Reading a minibinder interface on a RelE/ParE family toxin

A phenylalanine sits on one of the target's strands, with aliphatic side chains nearby and many acidic ones beyond. The target is an archaeal RelE/ParE family toxin from a type II toxin-antitoxin system, and the binder is a 68-residue minibinder. Every structure and binding effect described here is a computational prediction, not a measurement.

Target sequence: MIKKPVSIELIEDAKEAYEKLNKIIGEQKLKGKTTSEEIKLWKGIQRSFDLIQENPFYGRNAKKKQIPEIYLIKHEVKNLFIVDLPLFWRMIYTLESDKIEIVSFILDIFNHKDYNKKFGFKGK

Starting binder: SPPVSYLPRRDFRRLRYLARLVARNLGESIYFEMRRIQQEEGLDAALRYVAARIPGSARAELRRIAAL

The two are predicted to dock like this:
């Protein structure tokens, strides 16, 4: 049985967060740091990419009514998956599938506060 | 370590529609070559690559995708 390849694509906001994190840990390593919260988060992101490539449904699937309108309207996505990262960060991705490839588009990588704000979790 | 591909926001919708179009109308080897070109050279280069190979019946859809 031939399994369709799964690839990872970071879009603008997730790319910015990813590159910012990479720069921070690079500066820490130049100063001789081998452990930090940012290094732990970076490793968690890398593990998540590996897990998504092994199983594209790795993240928890958000119900359609819970998907913020910015994703539905601006990105025209029909599904979202949420990955819990170290330090209460979240990674958001959507799957695009055809008969040849599955692509995991990474839409956001942000802390829990920014995640709650975007998903509109309120104390009702 | 892991290969990471970056995608400008304008290209997110265009790539998704282009990938669907190529998967429907062209073969797997052309699909992956288009994806390689997109990752290495950008989506406009991938669009030109596909335009040279797409059947006439799909050209209008390719033009619409390019204009997104």
């Amino acid at each position: 049985m031939i399994k369709k390849p799964v690839s990872i694509e970071l879009i603008e906001d997730a790319k910015e967060a990813y590159e910012k994190l990479n720069k921070i840990i690079g500066e820490q390593k130049l100063k001789g740091k081998t452990t930090s919260e940012e290094i732990k988060l970076w490793k968690g992101i890398q593990r998540s990419f590996d897990l998504i490539q092994e199983n594209p449904f790795y993240g928890r699937n958000a119900k359609k009514k819970q998907i913020p309108e910015i994703y539905l309207i601006k990105h025209e996505v029909k599904n979202l998956f949420i990955v819990d990262l170290p330090l209460f960060w979240r990674m958001i991705y959507t799957l695009e599938s055809d008969k040849i490839e599955i692509v995991s588009f990474i839409l956001d990588i942000f802390n829990h506060k920014d995640y709650n704000k975007k998903f509109g979790f309120k104390g009702k | 370590s892991p290969p990471v591909s970056y995608l400008p926001r304008r290209d997110f919708r265009r790539l998704r529609y282009l990938a669907r179009l190529v998967a429907r109308n062209l073969g797997e080897s052309i699909y992956f070559e288009m994806r390689r070109i997109q990752q290495e050279e950008g989506l406009d280069a991938a669009l030109r690559y596909v335009a040279a190979r797409i059947p006439g019946s799909a050209r209008a859809e390719l033009r619409r995708i390019a204009a997104l």

That phenylalanine is target F105. The binder meets the site with an N-terminal loop, a short strand and two helices. Each step makes one mutation in the incumbent, the best design so far, and compares the two.

Step 1. Problem: Would Y6->D, in the binder's strand, give a stronger or a weaker candidate? Solution: Far weaker, the prediction says. Y6 rests against target L10, K15, Y18 and E19, whereas the aspartate variant yields no reliable model of the complex. A short acid probably cannot cover the surface that the ring does, and it may repel target E19. The incumbent stays.

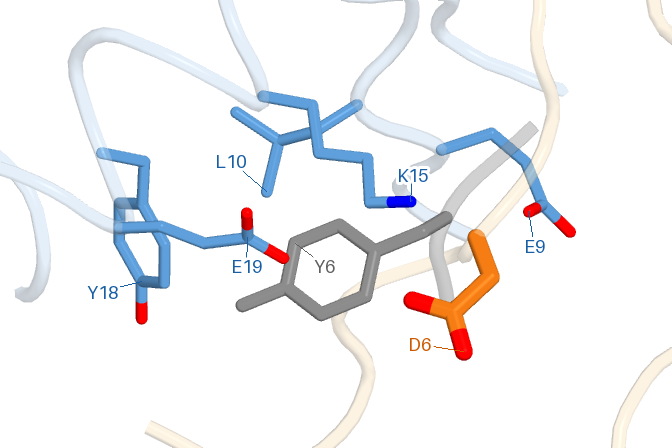
Y6->D near target L10, K15, Y18 and E19, with the old side chain in gray, the new one in orange and target residues in blue. The close-ups each come from a single predicted structure, whose polar contacts are dashed; the text counts only contacts that most of the models share.

Step 2. Problem: If F12->S were made in the binder's first helix, would binding suffer? Solution: Yes, predicted binding suffers badly. F12 nestles among target I11, H75, V77, F105 and L107. With serine, the binder cannot be placed with any certainty, presumably because a small polar group leaves this largely hydrophobic pocket unfilled. F12 is retained.

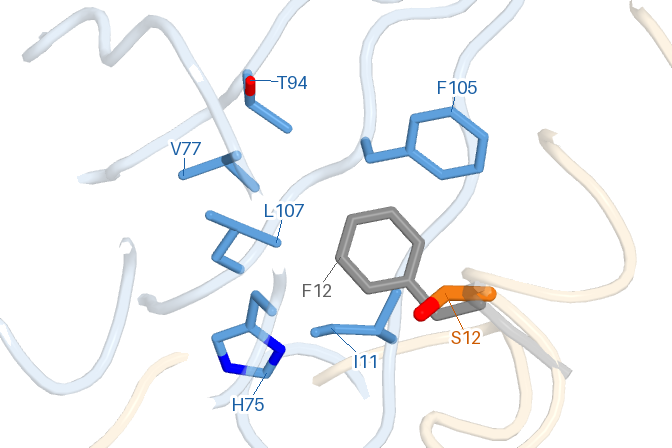
F12->S, laid onto the earlier design's pose, with target I11, H75, V77, F105 and L107.

Step 3. Problem: Should F12->Y go into the affinity-maturation round? Solution: No; it is predicted to undermine binding. Tyrosine still touches target I11, H75 and F105 but loses V77 and L107. New contacts elsewhere, including a hydrogen bond from binder S1 to target Q46, do not make up the difference. The pocket seems to have no comfortable place for the added hydroxyl, and the incumbent stands.

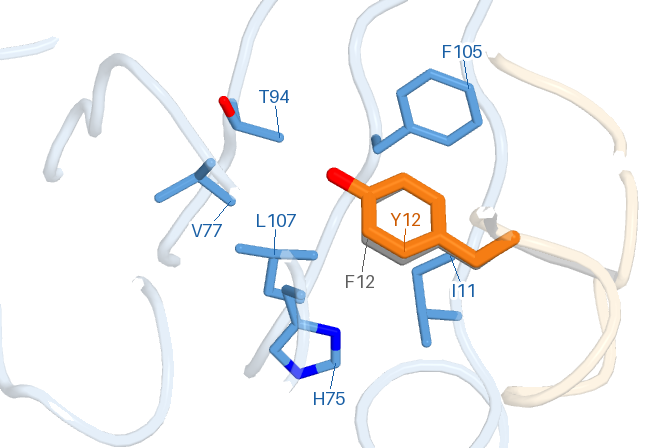
F12->Y among target I11, H75, V77, F105 and L107.

Step 4. Problem: Would L15->E, also in the binder's first helix, tighten or loosen the grip? Solution: Loosen it greatly, by the prediction. L15 has just one target partner, F105, yet the glutamate variant has no dependable docked arrangement. Pressing a carboxylate against an aromatic face likely costs its hydration with little in return. Even a modest-looking contact can be a sensitive one, and leucine stays.

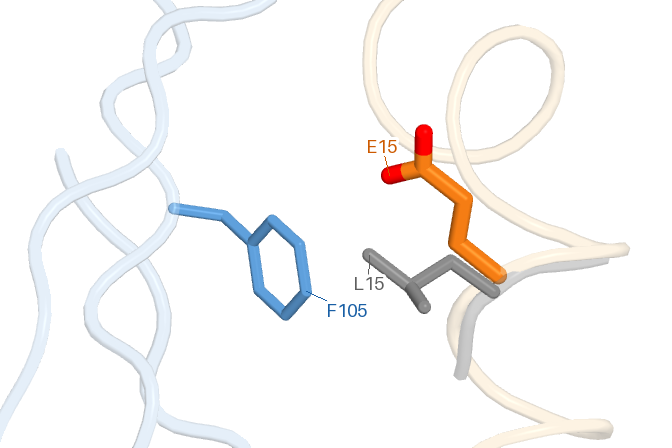
L15->E, laid onto the earlier design's pose, beside target F105.

Step 5. Problem: Does the S5->Y variant, changed in the binder's strand, bind less or more avidly than the incumbent? Solution: More avidly, as modelled. Serine hydrogen-bonds to target E9 and pairs backbone to backbone with target L10. Tyrosine gives up the E9 bond but extends the pairing to target I8, while binder S1 gains hydrogen bonds to target Q46 and D50. Tyrosine favors strand conformations, so it may help by settling this segment along the target's strand. The variant becomes the incumbent.

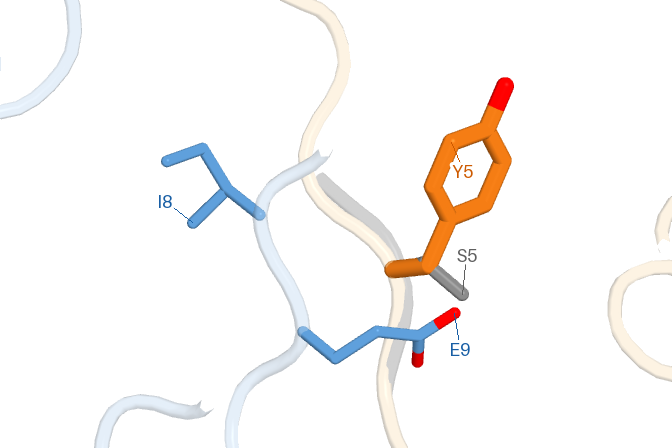
S5->Y alongside target I8 and E9.

Step 6. Problem: Is R13->H, in the binder's first helix, an upgrade? Solution: No, a predicted downgrade. Arginine forms a salt bridge with target E76. Histidine lies against target H75 and E76 and hydrogen-bonds to the backbone of target K74, but the bridge is gone, and binder F12 loses touch with target V77. A shorter, mostly neutral side chain is probably a poorer partner for the acid. R13 remains.

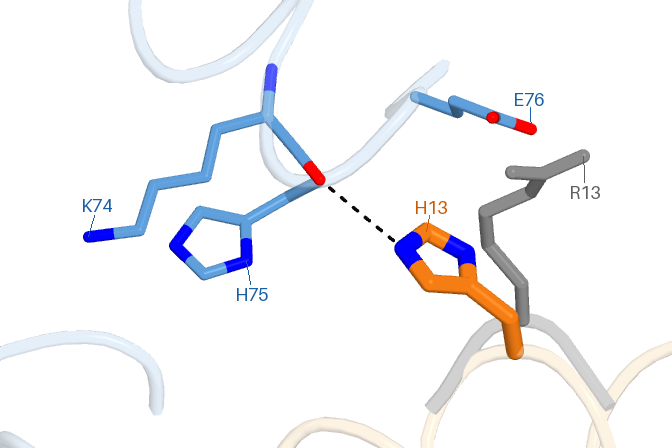
R13->H next to target K74, H75 and E76.

Step 7. Problem: Would A19->M, further along that binder helix, give a stronger or a weaker candidate? Solution: Stronger, the model suggests. Alanine only grazes target D98, while methionine reaches target E96 and V103. Its flexible, nonpolar chain seems to fill space that alanine leaves empty. The gain comes despite losing the salt bridge from binder R16 to target E96 and the hydrogen bond from binder R35 to target S7. M19 joins Y5 in the incumbent.

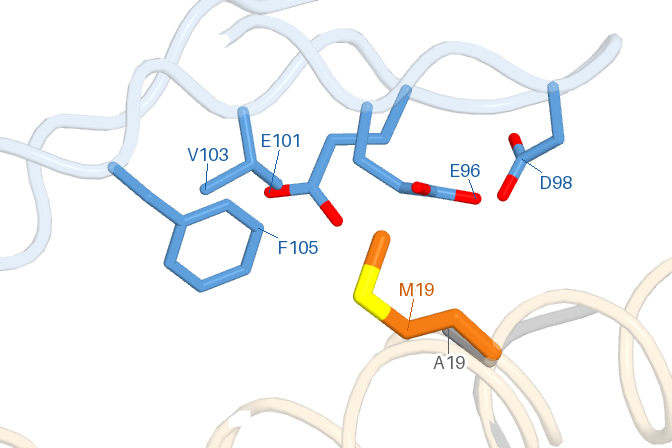
A19->M with target E96, D98 and V103.

Step 8. Problem: If R9->W were made at the start of the binder's first helix, would binding suffer? Solution: No, it is expected to improve. In the incumbent, arginine touches target H75 and sits close to the like charge of target K74. Tryptophan keeps the backbone hydrogen bond to target E12, spreads over target I11, E12, D13, Y71, H75 and L107, and hydrogen-bonds to D13. Broader packing and relief from repulsion may both contribute. W9 is carried forward with Y5 and M19.

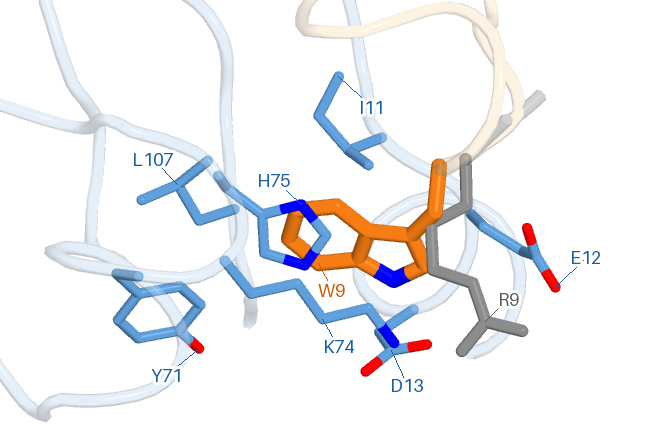
R9->W amid target I11, E12, D13, Y71, K74, H75 and L107.

Step 9. Problem: Should R35->E, in the binder's second helix, go into affinity maturation? Solution: No; it severely undermines predicted binding. Arginine forms salt bridges with both E9 and E101 of the target. After the charge reversal, no trustworthy complex emerges, plausibly because a third acid now faces those two. The incumbent keeps R35.

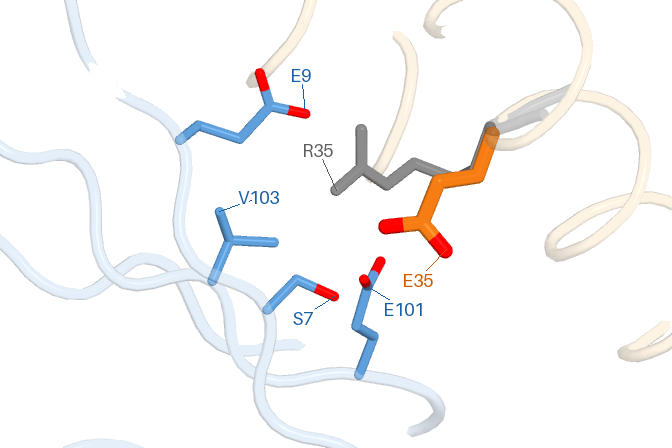
R35->E, laid onto the earlier design's pose, facing target E9 and E101.

Step 10. Problem: Would L7->Q, in the binder's strand, tighten or loosen the grip? Solution: Loosen it sharply, according to the calculation. Leucine packs against target I11 and F105 while its backbone pairs with target L10 and E12. Glutamine preserves the pairing and the I11 contact, and even hydrogen-bonds to target E9, but it leaves F105. A new polar bond apparently cannot replace that hydrophobic contact, so L7 stays.

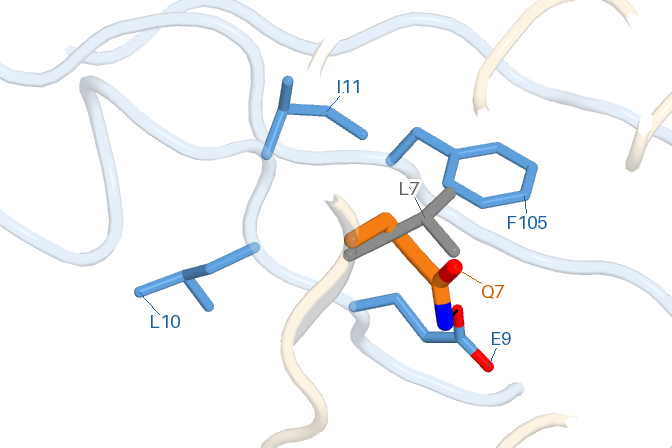
L7->Q near target E9, L10, I11 and F105.

Step 11. Problem: Does the R16->E variant, changed in the binder's first helix, bind less or more avidly? Solution: Less avidly, in the prediction. Arginine hydrogen-bonds to the backbone of target H75 and E76 and lies across target E96 and F105. Glutamate finds a salt bridge with target K78, but it loses the backbone bonds and the F105 contact and brings its charge close to E96. Binder F12 also slips off target H75 and L107. The lost bonds and the repulsion likely outweigh the new bridge, and the incumbent holds.

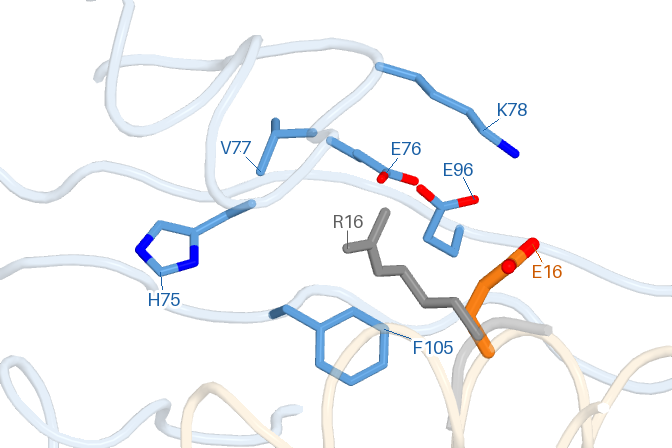
R16->E with target H75, E76, K78, E96 and F105.

Step 12. Problem: Is R16->L an upgrade? Solution: No, a downgrade in computed binding. Leucine preserves the packing against target E96 and F105, but its side chain cannot hydrogen-bond to the backbone of target H75 and E76. Binder W9 also loses hold of target D13. Packing alone seems insufficient here, and arginine is kept.

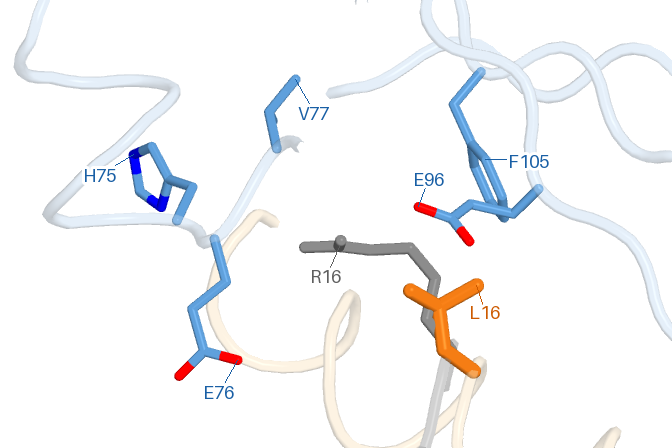
R16->L beside target H75, E76, E96 and F105.

Step 13. Problem: Would R35->K give a stronger or a weaker candidate? Solution: Weaker, the modelling indicates. Lysine makes the same salt bridges to target E9 and E101, so the contacts do not explain the drop. Arginine's broad guanidinium may span two acids better than a single amino group does, but that is conjecture. The incumbent is unchanged.

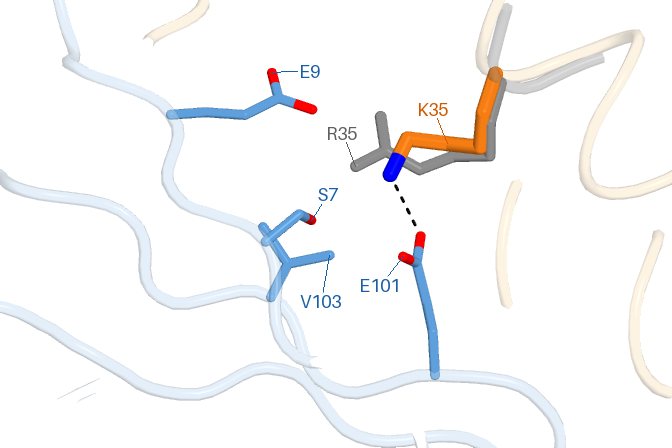
R35->K with target E9 and E101.

Step 14. Problem: If R16->H were made, would binding suffer? Solution: Yes, it is predicted to. Histidine touches and hydrogen-bonds to target E96, but it reaches neither F105 nor the backbone of H75 and E76. Like glutamate and leucine, it drops those backbone bonds and disturbs binder W9's contact with target D13. That pattern suggests the position needs arginine's long reach and hydrogen-bond donors, so R16 stays.

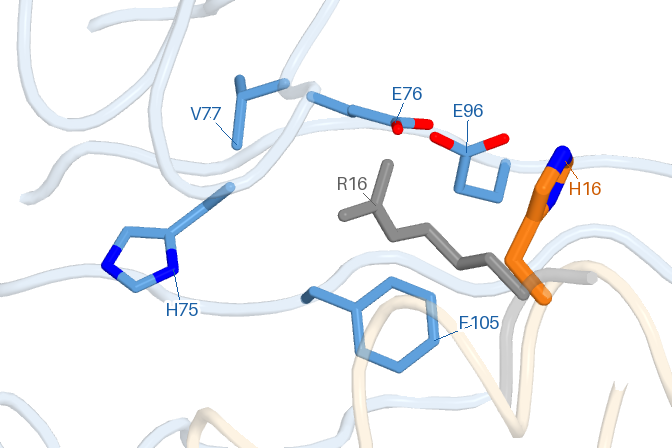
R16->H near target H75, E76, E96 and F105.

Step 15. Problem: Should F12->W go into affinity maturation? Solution: No; expected binding falls steeply. Tryptophan gains target E96 and a hydrogen bond to the backbone of target H75, but loses target I11 and L107. Elsewhere, binder Y5 unpairs from target I8, and binder W9 parts from target D13. The larger ring seems to shift the interface. With serine and tyrosine also faring worse, the pocket appears to suit phenylalanine's size and lack of polarity, and F12 remains.

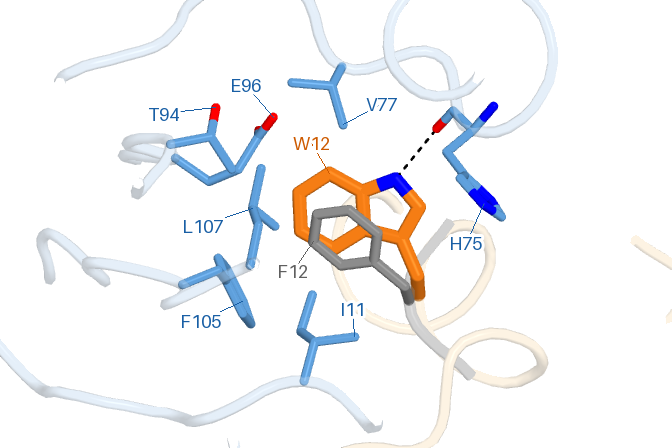
F12->W among target I11, H75, V77, E96, F105 and L107.

Step 16. Problem: Would P2->T, in the binder's N-terminal loop, tighten or loosen the grip? Solution: Neither; predicted binding is about the same. Proline sits against target F49, D50 and Q53. Threonine packs against target I8, F49 and Q53 and hydrogen-bonds to D50 and Q53. Such bonds at the edge of an interface may merely replace bonds to water. The incumbent keeps proline.

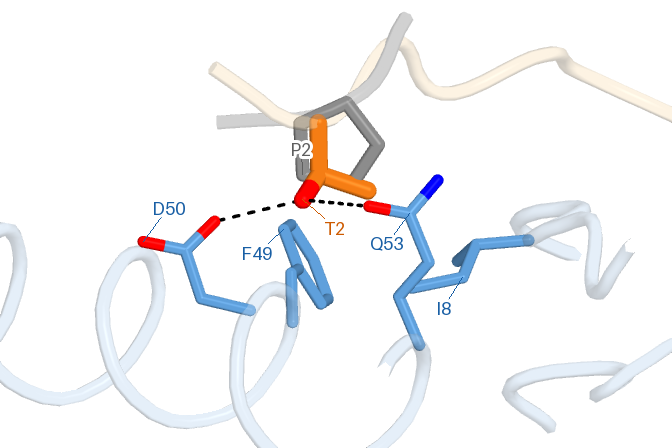
P2->T with target I8, F49, D50 and Q53.

Step 17. Problem: Does the A23->L variant, changed late in the binder's first helix, bind less or more avidly? Solution: About equally avidly, as computed. Alanine touches target D98, and its backbone hydrogen-bonds to target K99. Leucine leans on target D98, K99 and I100 but loses that bond, while binder Y31 stops packing against target D98 and binder Y6 against target E19. Gains and losses may cancel, and A23 stays.

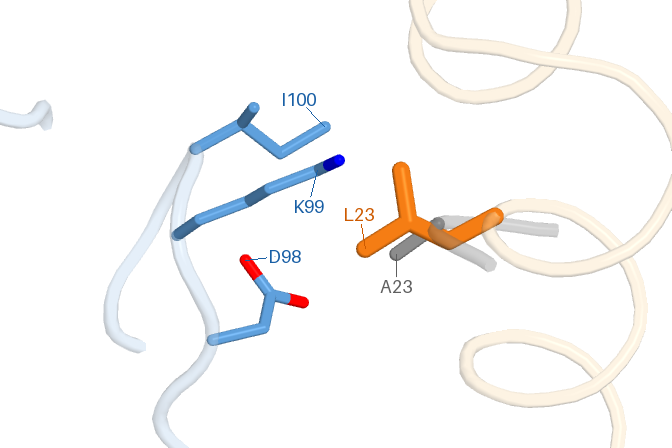
A23->L against target D98, K99 and I100.

The best design overall carries S5->Y + R9->W + A19->M. It is predicted to bind far better than the starting design, with a confidently modelled interface.

Final binder: SPPVYYLPWRDFRRLRYLMRLVARNLGESIYFEMRRIQQEEGLDAALRYVAARIPGSARAELRRIAAL

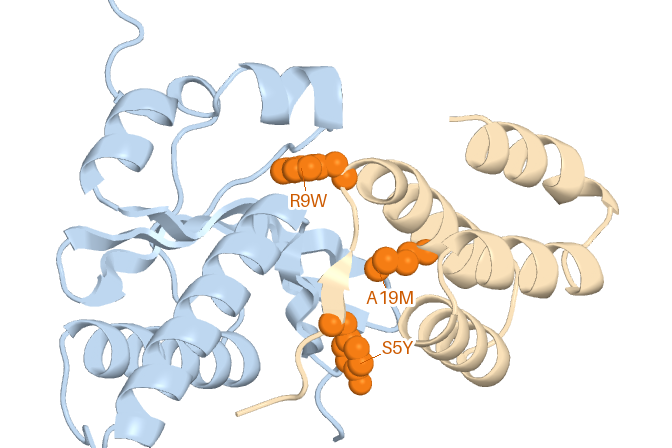
The whole final complex, with the target in pale blue, the binder in pale orange and the side chains that differ from the start as orange spheres.

What does this target want from a binder? The predictions favor a hydrophobic center around target F105, made of leucines at binder positions 7 and 15 and phenylalanine at 12. They favor extending that packing with tryptophan at binder 9, over target I11, Y71 and L107, and methionine at binder 19, against target V103. Along the target's strand from I8 to E12, they favor backbone pairing, with tyrosines at binder 5 and 6.

Around this center, the predictions favor arginines: binder 13 for target E76, binder 16 for the backbone of target H75 and E76, and binder 35 for target E9 and E101. They disfavor polar replacements in the hydrophobic center, a larger ring at binder 12, acids at binder 6, 15, 16 or 35, and shorter substitutes for those arginines, even lysine at 35. Binder positions 2 and 23 look more forgiving, though only one alternative is tried at each.